Student: The target is a helicase-associated domain-containing protein from Aphanomyces astaci, or possibly one domain of it. The binder is a 64-residue minibinder.

Target: MRTRTLATPQSSTTSRVPWDVIVATLETYKRLHGNLQVAQAFEVPVNDERWPAGAWGLRLGCRVHNLRIAKNTLHEAKRQALDAVGFEWQGPRQSISFEVKLAALTAYKAAYGHVRVPQKFTLPHAHVLWTGDELKLGCVVNKLRQSQRLRRGKKGAMPKGHVDALNDLGFEWSATMDT

Starting binder: PSEPERPLMARIYFLRHLIRMIKRMIAELRKQDLNSPRIRREIFRLKRRLKRVQRELKRLEAQQ

Structure prediction before any mutation:
């Protein structure tokens, strides 16, 4: 049992690692991998001299994930330090499932009576579903239109079930073309 | 809904749909091997998401 206030156990690995060691570890990761797209499962190897000794065994992937989630609540000095090392606030790309896209369009239609979603329209809370900012529904609509236009009848074409679901919703495949 | 309420209602409808989706995903995972660490981790992640979405829905509903 430790004598400093005595009943206090060690903090989790992430809360015991000093901030300057976290930053140095990110710099090391970037040097070794060429990016800061740290996978959530990544741990700093133990006894690997390429890494700061204070970071050995650190679950860096989890720490990075938590920092991304906390982007808007981090102290400004910490946010600036992460920006300085080129911290990637977006994690490894997570695609938005079609079911989520359809739910968003259905909710929009229920509120507005149509599916003509403005290009800049967003729904909040993308943060609670994946690492990222708002759900940019206007961009989703544009990408769905592009996918169908560019890939109809080809490998990687949108599944018929998805096309049918969008048609049932009244989805408009063209905003600017005579189709 | 009236025109000033439409953005709020779209958010509320979307969050309600997400809650149903997440509950279905958890129910499907519970049909699989619950001794699997992978299955348990995924259920834990979904439960955390569900709680966050439910809190936000409650906050938005209070604005009506």
């Amino acid at each position: 049992m430790r004598t400093r206030t005595l009943a206090t156990p060690q903090s989790s690995t992430t809360s015991r690692v000093p901030w300057d060691v976290i930053v140095a570890t990110l710099e090391t990761y970037k040097r070794l991998h060429g990016n800061l797209q740290v996978a959530q499962a990544f741990e700093v190897p133990v006894n690997d001299e390429r890494w700061p000794a204070g970071a050995w065994g650190l679950r860096l992937g989890c720490r990075v994930h938590n920092l991304r989630i906390a982007k808007n609540t981090l102290h400004e000095a910490k946010r600036q330090a992460l920006d300085a090392v080129g911290f990637e606030w977006q994690g490894p790309r997570q695609s938005i499932s079609f079911e989520v896209k359809l739910a968003a369009l259905t909710a929009y239609k229920a509120a507005y009576g149509h599916v003509r979603v403005p290009q800049k329209f967003t729904l909040p809370h993308a943060h609670v579903l994946w690492t990222g900012d708002e759900l940019k529904l206007g961009c989703v609509v544009n990408k769905l239109r592009q996918s169908q236009r560019l890939r109809r009848g080809k490998k990687g074409a949108m599944p018929k079930g998805h096309v049918d679901a969008l048609n049932d919703l009244g989805f408009e495949w063209s905003a600017t073309m005579d189709t | 809904p009236s025109e000033p309420e439409r953005p709020l209602m779209a958010r509320i409808y979307f969050l309600r749909h997400l809650i149903r989706m997440i509950k279905r995903m958890i129910a499907e995972l519970r049909k699989q091997d619950l001794n699997s660490p992978r299955i348990r981790r995924e259920i834990f992640r979904l439960k955390r998401r569900l709680k966050r979405v439910q809190r936000e829905l409650k906050r938005l509903e209070a604005q009506q």

Where do they meet?

Tutor: On a largely nonpolar target helix running through E99 to Y112, and the strands and loops from F121 to L135. Residues numbered up to 64 are the binder's here, and higher numbers are the target's. All structures and outcomes are computed predictions, with nothing measured in a lab.

Student: With the starting binder as the baseline, what does R49->G/E56->D do? In the binder's second helix, R49 touches target L129 and hydrogen-bonds to its backbone, while E56 meets H125.

Tutor: Predicted affinity decreases sharply, and the binding mode becomes uncertain. Glycine gives up the side chain and may also loosen the helix.

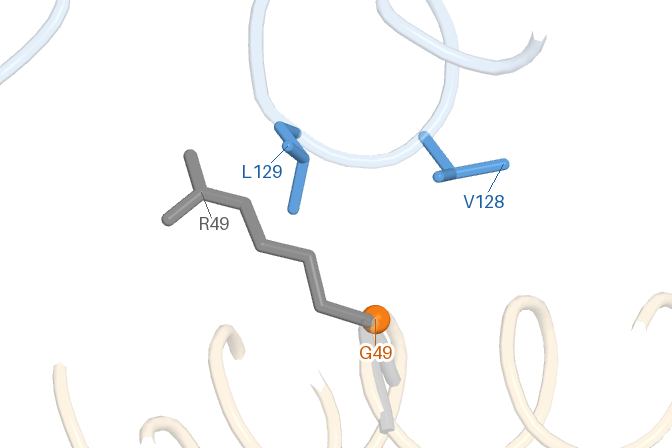
R49->G overlaid on the baseline pose near V128 and L129, with the old side chain gray, the new residue orange and target residues blue. Dashes in these pictures mark polar contacts in a single prediction; the text goes by what most predictions agree on, which may be fewer bonds.

Student: What about L18->Y/R49->Y/R52->W? L18, in the first helix, and R49 contact L129, and R52 contacts V128.

Tutor: This mutant scores far below the baseline, with no reliable placement. Three bulky aromatics may crowd the target loop.

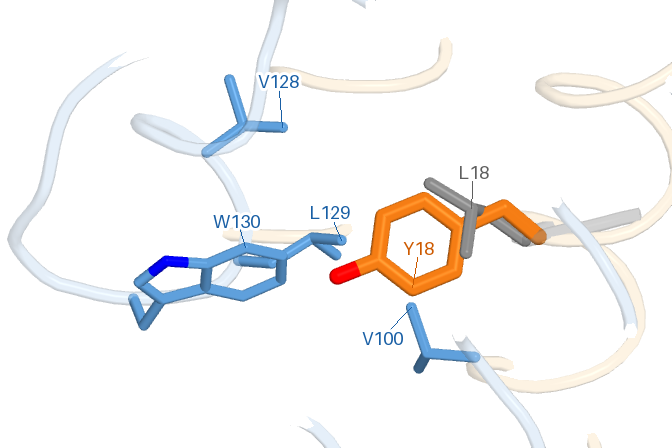
L18->Y overlaid on the baseline pose near V100, V128, L129 and W130.

Student: And A10->L/R11->A, in the first helix? A10 grazes A107, A111, Y112 and L123, and R11 rests on P124.

Tutor: It is predicted to bind much worse. Yet L10 presses into those four residues plus Y108 and F121, while A11 meets H125. The contacts don't explain the loss, though leucine could be too large, or the arginine missed.

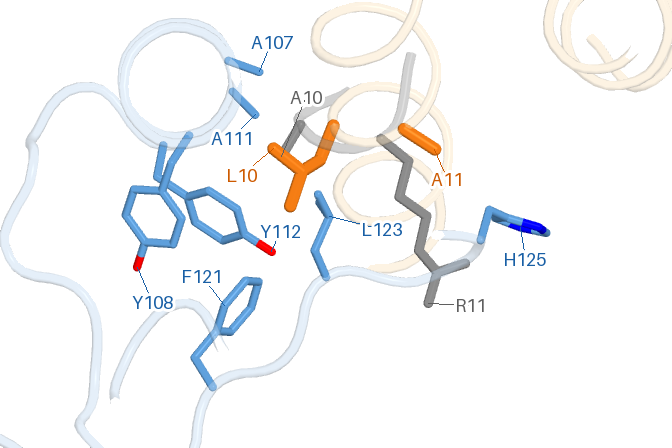
A10->L/R11->A with A107, Y108, A111, Y112, F121, L123 and H125.

Student: How does P7->S/Y13->D fare? P7 brushes Y112, and Y13 lies across A107, A110 and A111.

Tutor: Predicted affinity is far lower, and the pose is unresolved. Those alanines offer a flat, nonpolar surface that probably suits a ring better than a charged aspartate.

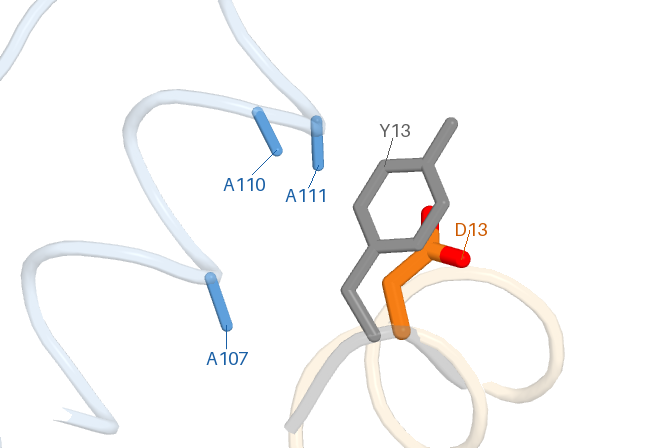
Y13->D beside A107, A110 and A111.

Student: Take F14->E/R24->Y. F14 sits among V100, A103, A104, L123 and L135, and R24 forms a salt bridge with E99.

Tutor: Predicted affinity drops steeply, leaving no trustworthy pose. Burying a charge in that hydrophobic pocket is the likely cost, although the salt bridge goes too.

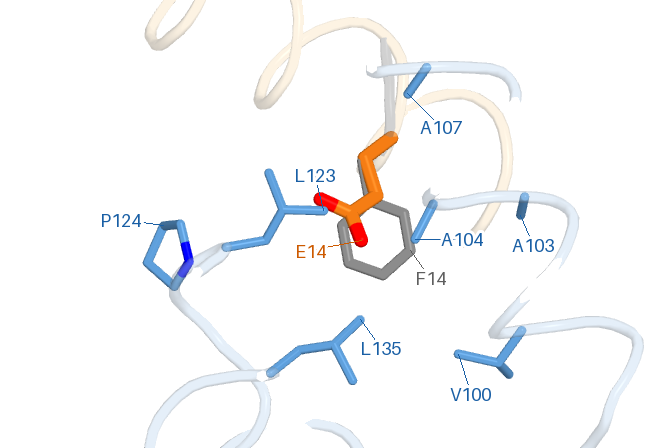
F14->E overlaid on the baseline pose among V100, A103, A104, L123 and L135.

Student: What of F14->M/M21->I/R49->Q? F14 occupies that pocket, M21 contacts E99 and V100, and R49 holds L129.

Tutor: The mutant falls far below the baseline and has no dependable placement. Flexible methionine may fill the pocket less well than a ring, but three replacements blur the cause.

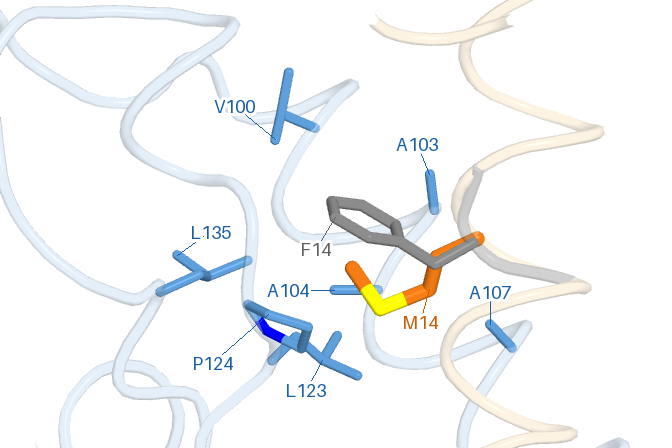
F14->M overlaid on the baseline pose among V100, A103, A104, L123 and L135.

Student: And I22->S/R49->F? I22, in the first helix, has no consistent target contact, while R49 meets L129.

Tutor: Binding is predicted to be much worse, with the arrangement unclear. Serine might weaken the binder's own packing, or phenylalanine might crowd the loop.

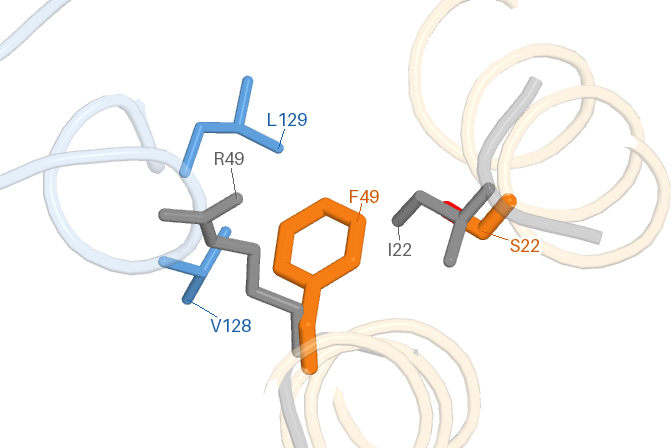
I22->S/R49->F overlaid on the baseline pose near V128 and L129.

Student: Suppose A10->L/F14->M, changing the light contact near Y112 and the ring beside V100 and L123.

Tutor: Predicted affinity is again far lower, without a credible pose. Both replacements have appeared in other weak mutants, so either could be responsible.

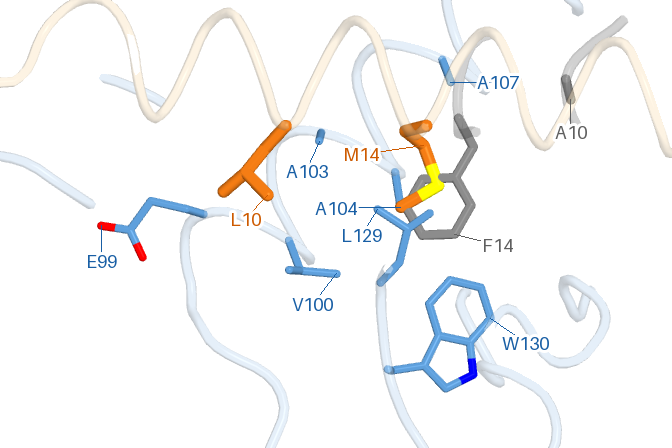
A10->L/F14->M with V100, A103, A104, A107 and L129.

Student: What happens with P7->E/A10->V? Both old residues skim Y112, and A10 also skims A107, A111 and L123.

Tutor: Predicted affinity increases, and this becomes the baseline. V10 nestles against A107, Y108, A111, Y112, F121 and L123, while E7 only brushes Y112 and F121. Binder E3 gains a hydrogen bond to Y112 and R6 one to the A111 backbone, though R49 loses its bond to L129. Valine plausibly fits this hollow better than alanine or leucine, but removing proline may also help the helix.

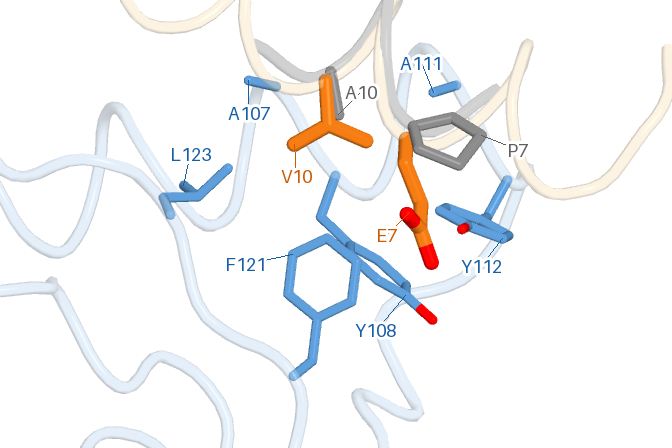
P7->E/A10->V with A107, Y108, A111, Y112, F121 and L123.

Student: From there, what about E3->S/M9->V/R24->Y? E3 bonds to Y112, M9 touches A111, and R24 pairs with E99.

Tutor: It scores far below the baseline. The binder shifts, S3 hardly reaches Y112, Y24 has no steady partner, and R6 loses its backbone bond. V9 still meets A111. The lost polar contacts may account for the drop.

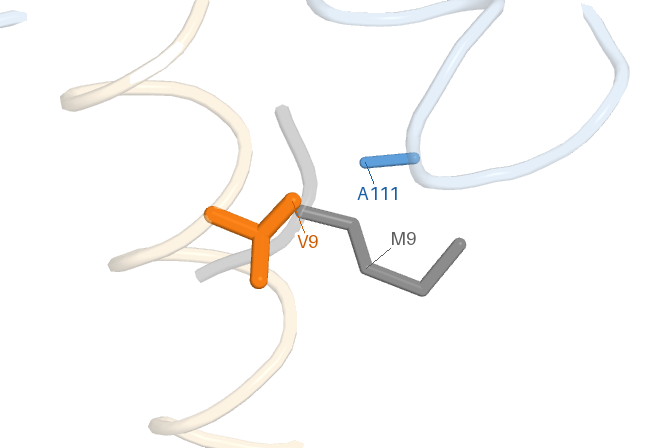
M9->V beside A111.

Student: And R49->A/R59->E, in the second helix? R49 now leans on W130, and R59 has no lasting target contact.

Tutor: This one is predicted to bind better and is carried forward. A49 touches V128, E59 stays clear of the target, and binder F14 gains W130. A small, helix-friendly alanine may let the loop settle closer, although the charge reversal at 59 could contribute.

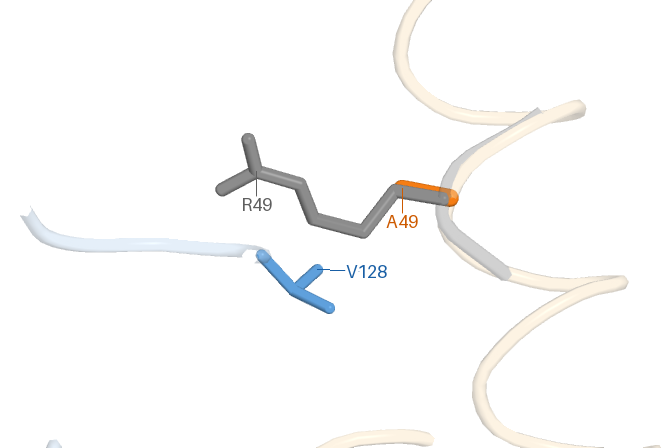
R49->A near V128, with the old binder overlaid on the new pose.

Student: What does R6->A/F14->M do? R6 lies against Y112, and F14 contacts V100, A103, A104, L123 and W130.

Tutor: Predicted affinity decreases greatly. A6 touches A111 and Y112, but M14 keeps only A103 and A104. The binder moves, and V10 loses Y108 and F121. This suggests that the ring helps seat the whole helix.

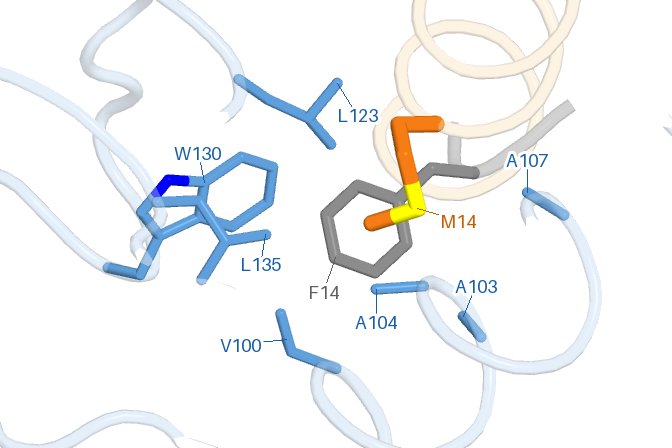
F14->M among V100, A103, A104, L123 and W130.

Student: How about R6->L/I22->G? R6 meets Y112, and I22 now grazes V128 and L129.

Tutor: Predicted affinity is lower. L6 contacts A111 and Y112, G22 only skims V128, and F14 loses W130. Glycine may leave the helix less stable and the loop less supported.

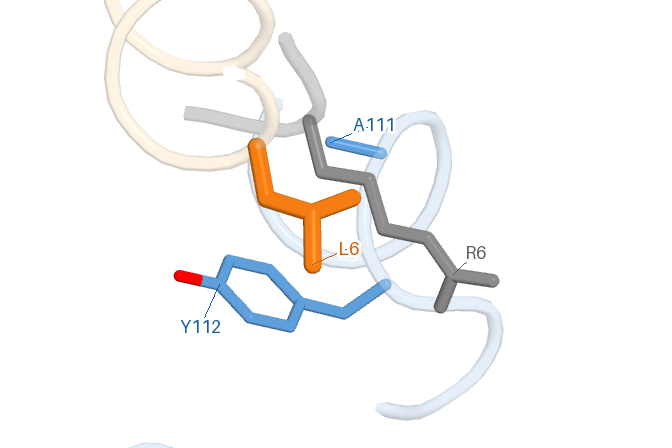
R6->L beside A111 and Y112.

Student: Consider M21->I/R52->M/E56->D. M21 contacts E99 and V100, R52 no longer has a steady partner, and E56 brushes H125.

Tutor: It scores above the baseline and takes its place. I21 keeps both contacts, M52 grazes H127, and D56 sits free of the target. Binder L18 gains V100, and I22 settles against L129. Branched isoleucine may tighten this hydrophobic cluster, though its share isn't isolated. I21 and D56 both appeared in weak mutants earlier, so a combination's loss needn't condemn each member.

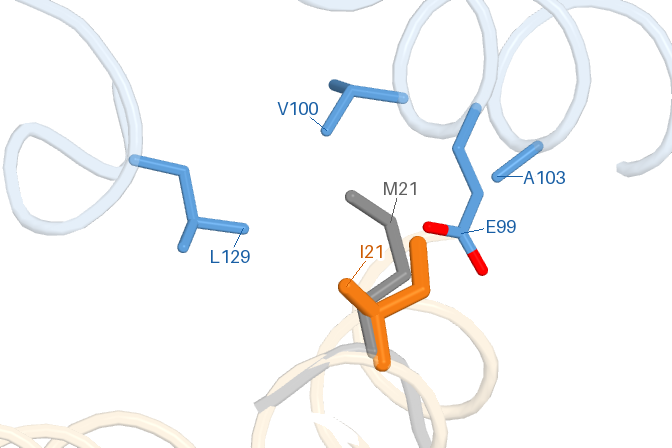
M21->I near E99, V100, A103 and L129, with the old binder overlaid on the new pose.

Student: What about F14->Y/I21->F? F14 fills its pocket, now including both W130 and L135, and I21 meets E99 and V100.

Tutor: The mutant is predicted to bind worse. Y14 hydrogen-bonds to the H125 backbone but loses W130, and F21 adds V128. The binder shifts, separating L18 from V100, I22 from L129 and A49 from V128. The extra bulk seems to disturb more than the new bond repays.

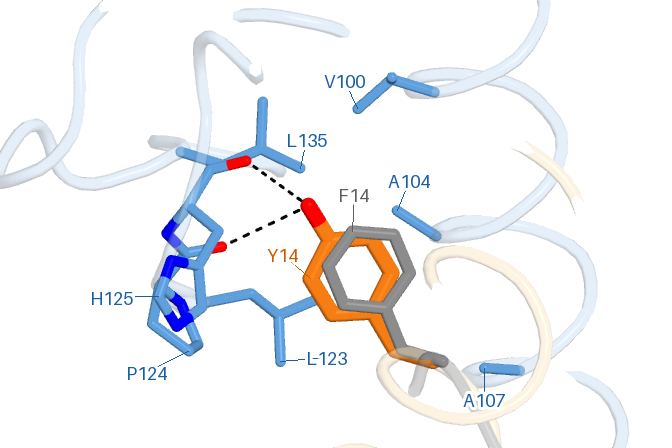
F14->Y with V100, A104, L123, H125 and L135.

Student: And R11->K/R24->A? R11 rests on P124, and R24 makes the salt bridge to E99.

Tutor: Predicted affinity is essentially unchanged, so the baseline stays. K11 still reaches P124, while A24 has no steady contact. Lysine apparently substitutes for arginine, and the salt bridge seems dispensable, which makes its loss a weaker explanation for the earlier drops.

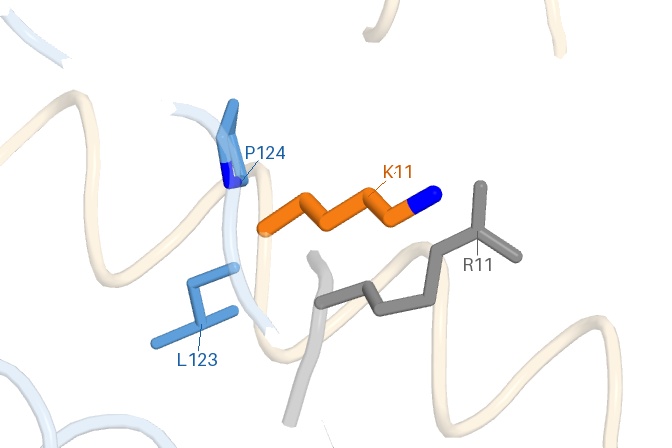
R11->K beside L123 and P124.

Student: What comes of F14->L/M25->F/M52->T? F14 is in its pocket, M25 of the first helix contacts L129, and M52 skims H127.

Tutor: Predicted affinity is much lower. L14 retains only A103 and A104, F25 turns to P92, S95 and I96, and T52 still skims H127. The binder shifts, and a new salt bridge from its E42 to R93 doesn't compensate. Leucine probably underfills the pocket, though F25 may also pull the helix away.

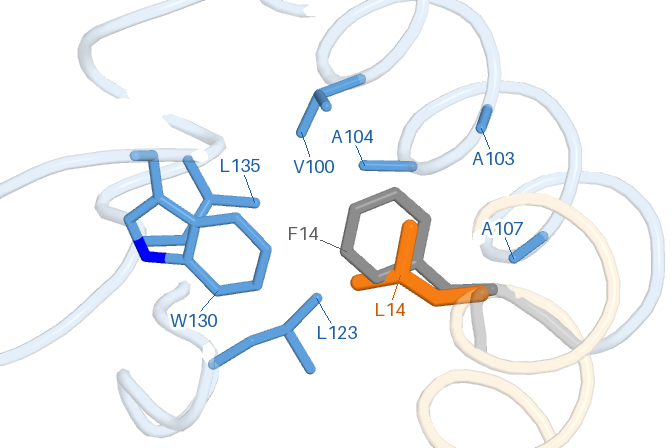
F14->L among V100, A103, A104, L123, W130 and L135, with the old binder overlaid on the new pose.

Student: Which design is best overall?

Tutor: The one carrying P7->E/A10->V/M21->I/R49->A/R52->M/E56->D/R59->E. It is predicted to bind far better than the start, with a confidently modelled interface.

Its sequence: PSEPERELMVRIYFLRHLIRIIKRMIAELRKQDLNSPRIRREIFRLKRALKMVQRDLKELEAQQ

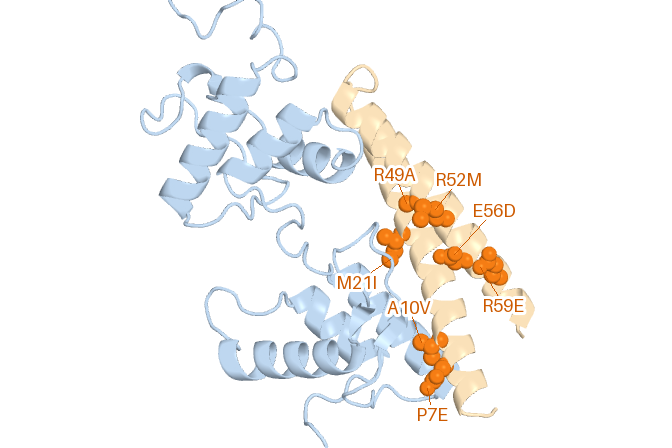
The final complex, with the target pale blue, the binder pale orange and side chains that differ from the start as orange spheres.

Student: So what does this target want from a binder?

Tutor: The predictions favor one hydrophobic helix face, centered on phenylalanine at 14 in the pocket lined by V100, A104, L123, W130 and L135. Every mutant replacing it scores lower, though always with other changes. They also favor compact valine at 10 near Y108 and F121, and tyrosine at 13 across the alanines. L18, I21, I22 and M25 cover V100 and L129 with aliphatic side chains, while E3 and R6 add hydrogen bonds at Y112 and A111. Position 11 accepts arginine or lysine, alanine at 49 fits beside V128, and the R24 salt bridge appears optional.

With replacements always combined, the cautions are tentative. The predictions argue against acidic residues at 13 or 14, leucine at 10, glycine within the helices, and new aromatic bulk beside the V128 to W130 loop.